# Shaping a minibinder for a DUF3010 protein

Our target is a DUF3010 domain-containing protein from Gammaproteobacteria. Its binding site combines a loop bearing lysine and methionine, a helix presenting glutamine, alanines and basic side chains, and charged residues on nearby strands.

Target sequence: MDKICGVELKGSEAIIVLLKKNGAVYEYVDIEPRKIKLGDDESSDHVKSFFETFQNFARQHNIDVIVIKKRAHKGKMAGGAISFKMESLIQLNGIAEVSFVTGQGIAAAEKRDPFKLPANINKYQEESFKSASLYIRKLNA

Starting binder, 88 residues long: SDYPEEEREEIKRRIREFFYYLFGDDDDIDEDILELLDEDVEWTNDDFRFFRELSLNLIEEYEEFIDEEDEELREELRKQREFLERIQ

A model of the two together, with the target as the first chain:
Amino acid sequence: MDKICGVELKGSEAIIVLLKKNGAVYEYVDIEPRKIKLGDDESSDHVKSFFETFQNFARQHNIDVIVIKKRAHKGKMAGGAISFKMESLIQLNGIAEVSFVTGQGIAAAEKRDPFKLPANINKYQEESFKSASLYIRKLNA
Amino acid sequence: SDYPEEEREEIKRRIREFFYYLFGDDDDIDEDILELLDEDVEWTNDDFRFFRELSLNLIEEYEEFIDEEDEELREELRKQREFLERIQ
């Protein structure tokens, strides 16, 4: 397990963090794109573009696992339709395995042992970073 | 502040109800959280502090998404925030 991609789905875009194994630790890789946008989810061309952009990103970087911060399906915290379209398009990528973590799981893990954010990470990427980091903690448990 | 014995059950009940209000059912609640929300599980003081902080964070997160015109929901969140701020 060498390359792990954390993803938060927010509005009409996927916010991305890439972590690469360097010895015993995983390090943040500061690269573009940091966001992949769906655009108009009623446009077949935009939907195809999102899928292909994500697939090419996963292929280009030899990503082993994509870790998505799960959106709730029911209740007041439920995600919007666009979020689930992006989720499905990422699941179809064919390159990397897809795994999920929850915001509650991230909070519980952070209470036990705070995540160490890289100095050069953008604030909008923090949840994506924590999603990948939580997955890594579960691998090592 | 201490969590008095009689109030402990009521505090847990209100937090449990809030989680199901936010997430609907068990499917969207993390397994580790579900184990603690079990009605037969007694919470430690650390558990009460954890759930208080988590619930306040969820309210902040949810307030980013709610419709400003949904007065009923905003009032429910306000009441829950006041409750959480009063305990501990």

Every structure and every effect on binding here comes from computation, not experiment.

At the start, binder Tyr21, Leu22, Phe23 and Tyr62 gather around Lys76 and Met77 of the target loop. Binder aspartates pair with target Lys70 and Lys74, while binder Phe50 rests against the target helix. Each mutant is built on the current lead, the best design so far, and compared with it.

## p.Tyr62Thr

What does p.Tyr62Thr do to binding? It strengthens predicted binding. In the binder's third helix, Tyr62 touches target Lys76 and Met77 and hydrogen-bonds to the Lys76 backbone. Threonine keeps only the Met77 contact, but binder Leu22 now packs against target Lys76, and binder Phe65 against target Lys10. Perhaps the smaller side chain lets its neighbours settle more comfortably. This mutant becomes the current lead.

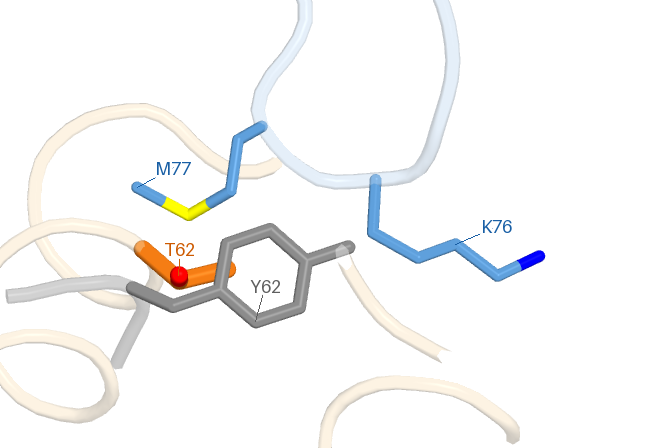
Binder p.Tyr62Thr, with the old side chain gray, the new one orange, and target Lys76 and Met77 blue. Dashes in these pictures mark polar contacts in a single prediction; some don't hold up in repeat predictions, and the text doesn't count them.

## p.Phe23Trp

Should we worry that p.Phe23Trp might harm binding? Yes, binding is predicted to worsen. Phe23, in the binder's first helix, lies against target Ala72 and Met77. Tryptophan keeps Met77 and trades Ala72 for Gln104, while the salt bridge from binder Asp27 to target Lys74 disappears. The larger ring may unsettle the adjoining binder loop, and phenylalanine stays.

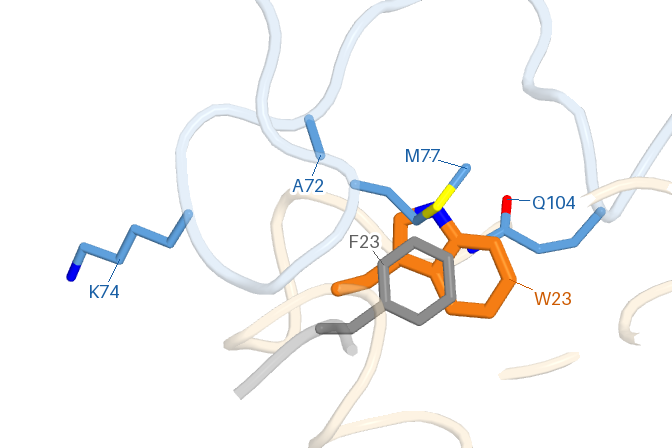
The p.Phe23Trp change beside target Ala72, Lys74, Met77 and Gln104.

## p.Ile33Leu and p.Glu61Asp

Tighter or looser after p.Ile33Leu with p.Glu61Asp? Neither, really, in the prediction. Leu33, in the binder's second helix, keeps target Gln104 and adds Ala108. In the third helix, the shorter Asp61 gives up a salt bridge to target Lys69 and contact with Met77, while its backbone bonds to target Arg71. Gains and losses may cancel, and neither change is kept.

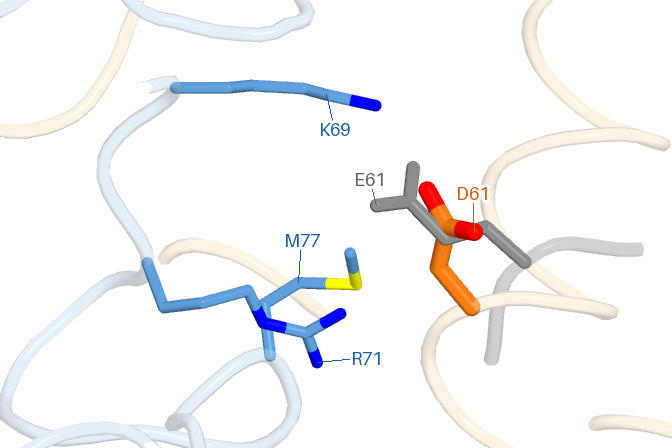
The p.Glu61Asp change with target Lys69, Arg71 and Met77.

## p.Leu22Trp and p.Ile33Met

How does a mutant carrying p.Leu22Trp and p.Ile33Met bind, compared with the current lead? It is modelled as binding more weakly. Both new residues retain their predecessors' contacts, including the backbone hydrogen bonds from position 22 to target Lys76 and Met77. The losses lie elsewhere: binder Phe50, Glu61 and Phe65 stop packing against target Ala108, Met77 and Lys10, respectively. We cannot tell which change is responsible, and both are dropped.

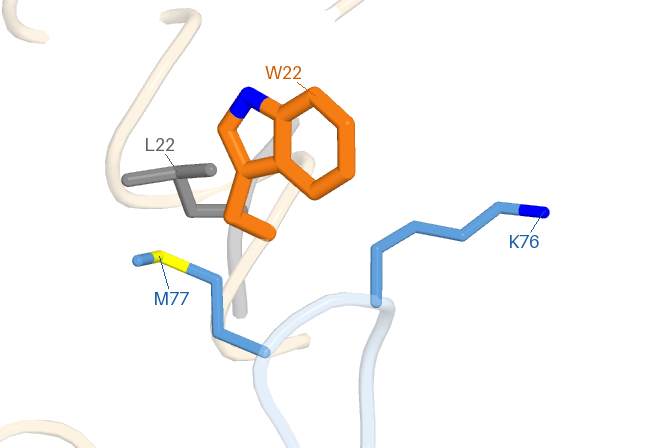
The p.Leu22Trp change next to target Lys76 and Met77.

## p.Leu22Gln and p.Asp30Ser

Does the binder gain or lose affinity with p.Leu22Gln and p.Asp30Ser? It loses a great deal of predicted affinity and can no longer be placed reliably. Glutamine puts a polar amide where leucine meets target Lys76 and Met77. Serine shortens a binder loop residue that hydrogen-bonds to target Thr102 and Gln104. Either could be costly, and the current lead stands.

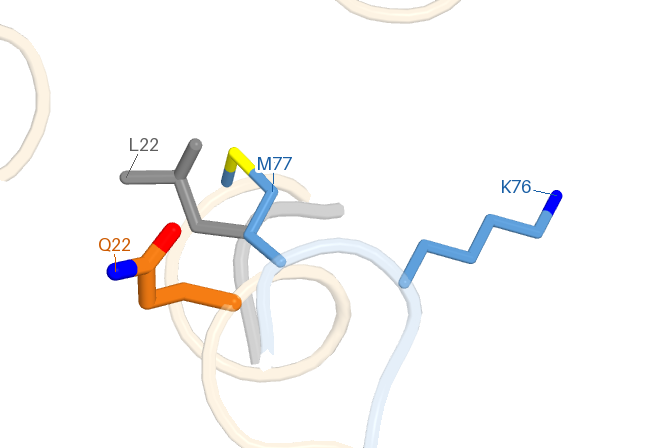
The p.Leu22Gln change alongside target Lys76 and Met77.

## p.Leu73Ile

How does p.Leu73Ile alter recognition of the target? Predicted recognition is essentially unchanged. From the binder's fourth helix, either isomer touches target Lys76. Elsewhere, target Met77 gains a contact with binder Leu58 but loses its backbone bond to binder Leu22. With no clear advantage to the change, leucine remains.

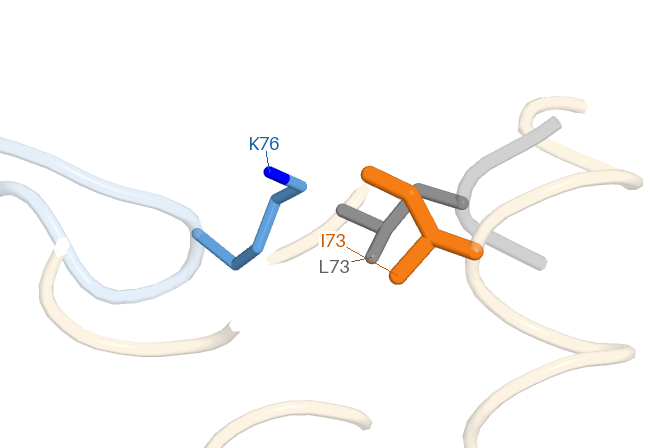
The p.Leu73Ile change beside target Lys76.

## p.Ile29His

What happens to binding with p.Ile29His? It is predicted to strengthen. Ile29, in the loop after the binder's first helix, only grazes target Gln104. Histidine hydrogen-bonds to that glutamine, and binder Phe19 now packs against it too. A polar ring plausibly suits the amide better than a hydrocarbon does, enough to outweigh lost contacts with target Ala72 and Lys74. His29 joins Thr62 in the current lead.

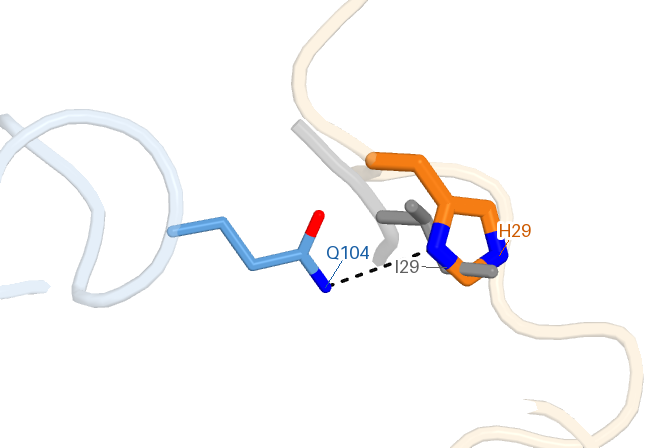
The p.Ile29His change with target Gln104.

## p.Thr62Tyr and p.Gln80Arg

Is there reason to fear p.Thr62Tyr together with p.Gln80Arg? Yes, predicted binding is far worse. Binder Tyr62 packs against target Met77, while position 80, in the fourth helix, makes no lasting contact before or after. The binder shifts, and despite new backbone bonds to the target loop, it loses salt bridges to target Lys70 and Lys111. This pair alone cannot tell us which change is at fault, and neither is kept.

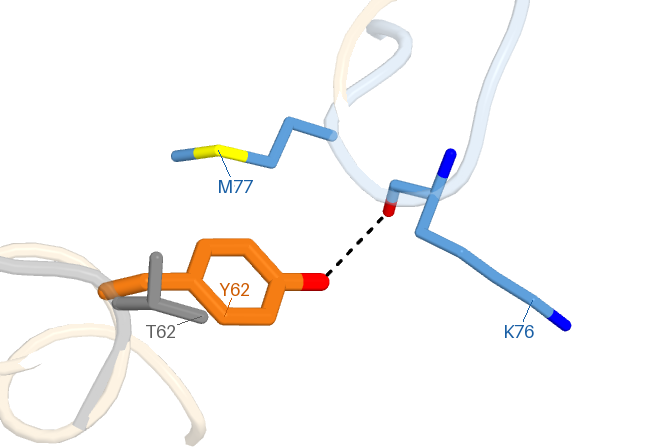
The p.Thr62Tyr change near target Lys76 and Met77, with the earlier binder overlaid on the mutant's pose.

## p.Thr62Tyr

Is binding tighter or looser with p.Thr62Tyr alone? Far looser, by prediction, with no dependable bound arrangement. Restoring tyrosine is therefore harmful even without the arginine. Binder Thr62 scarcely brushes target Lys76 and Met77, so its value probably lies in the room it leaves. Threonine stays.

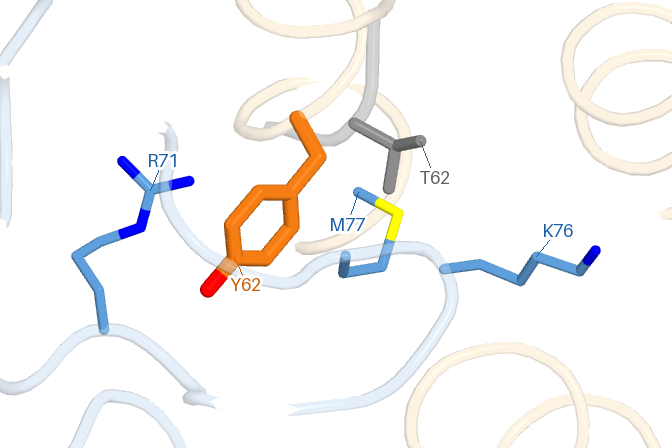
The p.Thr62Tyr change with target Arg71, Lys76 and Met77.

## p.Tyr21Phe and p.Asn57Glu

How does the mutant with p.Tyr21Phe and p.Asn57Glu compare with the current lead? It is expected to bind far more weakly, and its position on the target is uncertain. The first change removes the hydroxyl from a first-helix ring lying against target Lys76. The second adds charge at a third-helix position with no consistent target contact. The contacts do not explain so large a loss, and both changes are discarded.

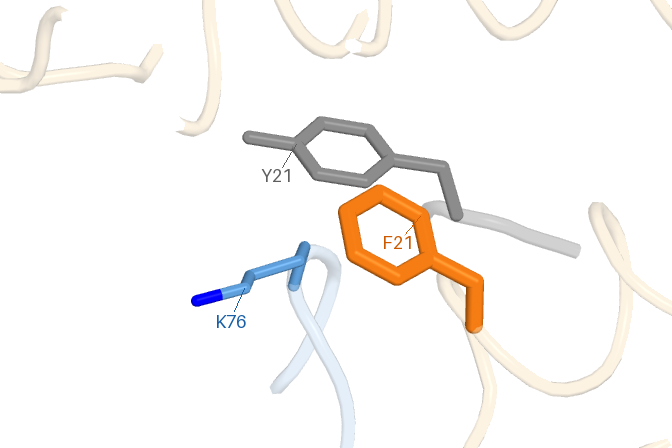
The p.Tyr21Phe change next to target Lys76.

## p.Leu73Ile in the His29 background

Is affinity gained or lost with p.Leu73Ile, now that the binder carries His29? Predicted affinity falls sharply, and no convincing complex emerges. The same change was neutral earlier, and binder Leu73 touches target Lys76 in both backgrounds, so that contact offers no explanation. Tolerance in one design need not carry over to the next. We keep leucine.

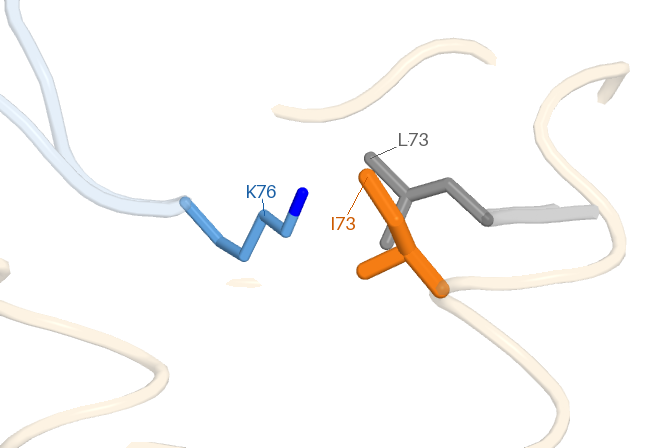
The p.Leu73Ile change shown with target Lys76.

## p.Ile33Val

What does p.Ile33Val mean for recognition? Modelled recognition becomes much worse, leaving the binder without a well-defined placement. In the current lead, binder Ile33 rests against target Ala108. Valine is one carbon shorter and may fail to reach so small a partner, though that is only an inference. Isoleucine is retained.

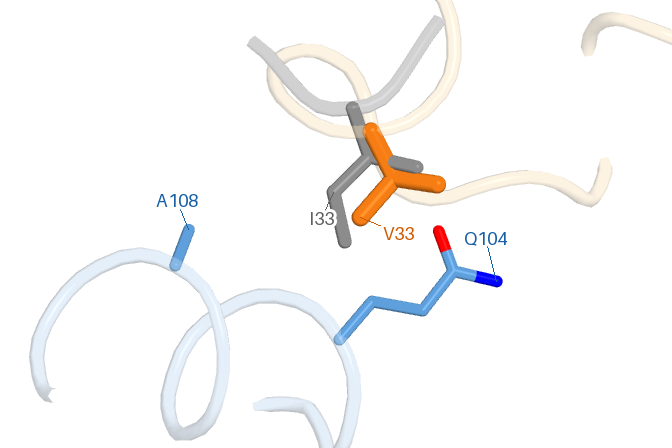
The p.Ile33Val change near target Gln104 and Ala108, with the mutant overlaid on the earlier design's pose.

## p.Leu22Asp

What does p.Leu22Asp do to binding? It greatly weakens predicted binding. Aspartate still touches target Met77 but loses both the packing and the backbone bond with Lys76. Binder Phe23 and Glu61 also let go of that methionine. An acid beside a lysine may look attractive, yet this spot seems to use the lysine's hydrocarbon stem, which leucine suits better. The change is dropped.

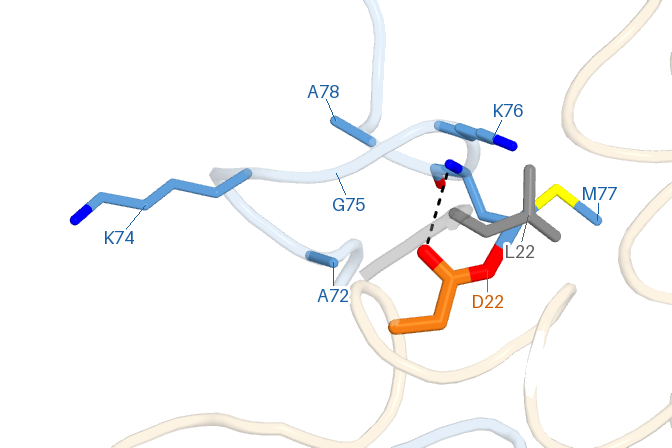
The p.Leu22Asp change by target Lys74, Lys76, Met77 and their neighbours, with the earlier binder overlaid on the mutant's pose.

## p.Phe23Asn and p.Leu58Thr

Should p.Phe23Asn with p.Leu58Thr concern us? Yes, binding is predicted to suffer badly, and the docking becomes unreliable. Binder Phe23 normally lies against target Met77 and Gln104, while Leu58, in the third helix, just reaches that methionine. Two smaller, polar residues probably strip away its hydrophobic cover, although their effects cannot be separated. Neither goes forward.

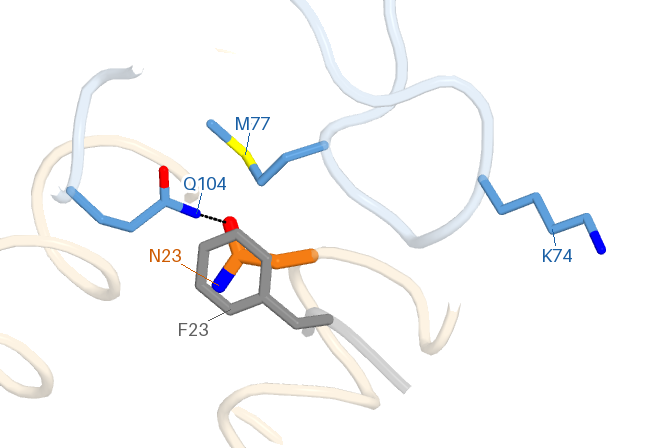
The p.Phe23Asn change with target Lys74, Met77 and Gln104.

## p.Phe19Ala and p.Phe23Trp

Tighter or looser with p.Phe19Ala and p.Phe23Trp? Much looser in the model, which finds no trustworthy way to seat the binder. Both first-helix phenylalanines contact target Gln104 in the current lead. Alanine removes one ring, and tryptophan, already unfavorable alone in an earlier background, enlarges the other. Added bulk apparently does not make up for bulk removed a turn away, so both phenylalanines stay.

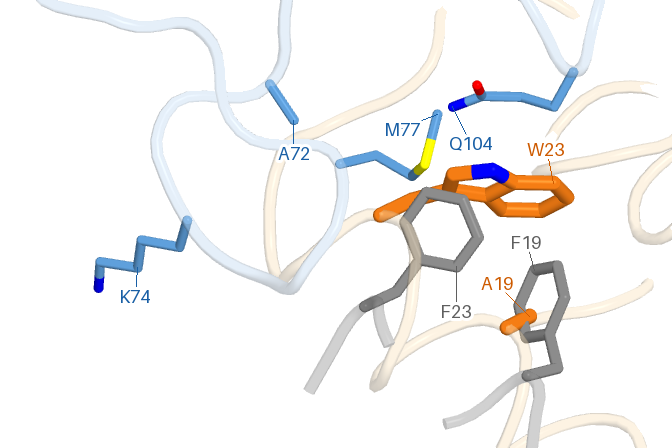
The p.Phe23Trp and p.Phe19Ala changes with target Ala72, Lys74, Met77 and Gln104.

## p.Asp30Gly and p.Phe65Tyr

How well does the mutant with p.Asp30Gly and p.Phe65Tyr bind? Far more weakly than the current lead, the prediction says. Binder Tyr65, in the third helix, gains a hydrogen bond to the backbone of target Gly11 but leaves Lys10. Meanwhile target Gln104 loses its hydrogen bonds to binder positions 29 and 30 and its contact with binder Phe19. Glycine may make the binder loop too flexible, but neither change is tested alone. Both are set aside.

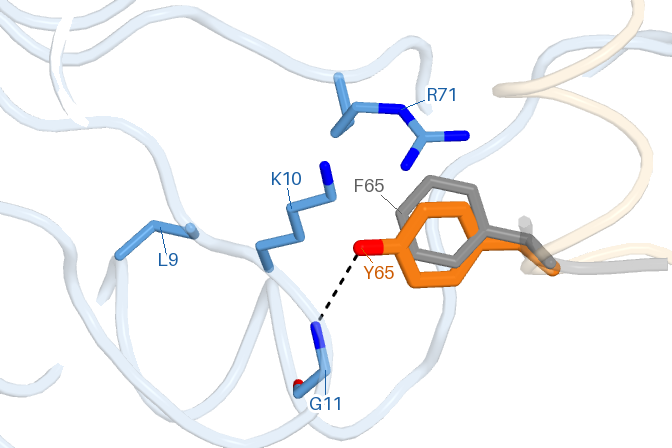
The p.Phe65Tyr change beside target Leu9, Lys10, Gly11 and Arg71.

## p.Leu54Phe and p.Phe65Asn

Do p.Leu54Phe and p.Phe65Asn bring a gain or a loss of affinity? A predicted gain. In the binder's third helix, Phe54 packs against target Ala107, which leucine hardly reaches. Asn65 gives up packing against target Lys10 and Arg71, and only skims Arg71, Ala78, Gly79 and Gly80. A hydrogen bond to target Lys76 now comes from the backbone of binder Tyr21 instead of Leu22. Fuller cover of the target helix may help, but the credit belongs to the pair, and both are kept.

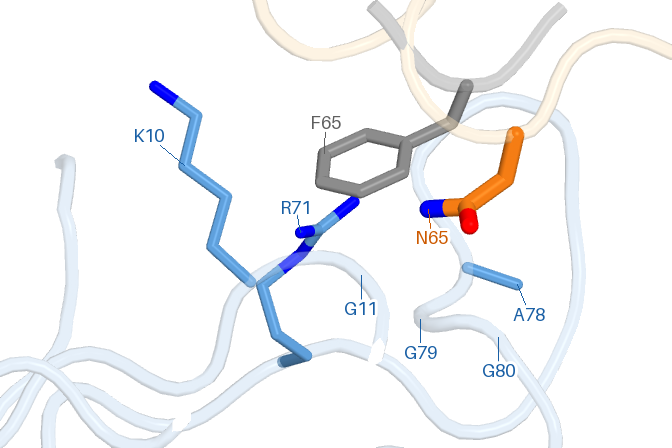
The p.Phe65Asn change among target Lys10, Gly11, Arg71, Ala78, Gly79 and Gly80.

## The resulting design

The best design carries p.Ile29His, p.Leu54Phe, p.Tyr62Thr and p.Phe65Asn. Its interface is modelled with confidence, and its predicted binding is far better than that of the starting binder.

Final sequence: SDYPEEEREEIKRRIREFFYYLFGDDDDHDEDILELLDEDVEWTNDDFRFFREFSLNLIEETEENIDEEDEELREELRKQREFLERIQ

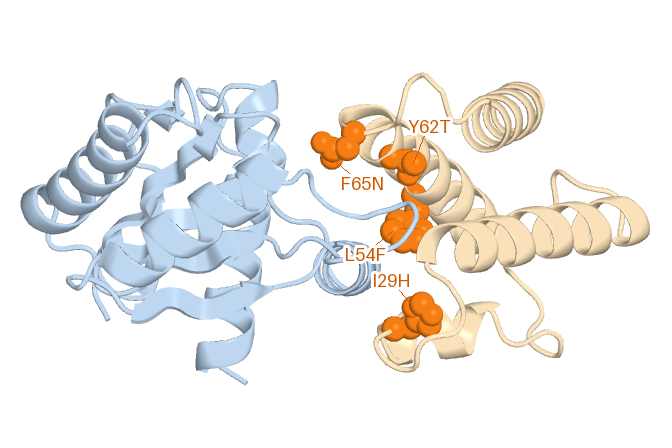
The whole final complex, with the target pale blue, the binder pale orange, and side chains that differ from the start as orange spheres.

## What does this target want from a binder?

Around target Lys76 and Met77, the predictions favor closely fitted hydrophobic side chains: binder Tyr21, Leu22, Phe23, Leu58 and Leu73, with a small threonine at position 62.

At target Gln104, they favor hydrogen bonds from binder His29 and the Asp30 backbone, flanked by the rings of Phe19 and Phe23. Further along the target helix, Ala107 and Ala108 appear to suit nonpolar residues large enough to reach them, here binder Ile33, Phe50 and Phe54.

The target's basic residues are met by acids. Binder Asp32 pairs with target Arg112, Asp47 with target Lys111, Glu61 with target Lys69 and Arg71, and Glu64 with target Lys10 and Arg71. Binder position 65 needs no ring, at least alongside Phe54.

In the binder, the predictions argue against tyrosine at 62, tryptophan at 23, aspartate at 22, valine at 33 and, once His29 is present, isoleucine at 73. Replacing Phe19, Tyr21 or Asp30 also looks risky, though that evidence comes only from paired changes. Overall, they favor nonpolar cover for the target's methionine without crowding, and hydrogen-bonding partners for its glutamine.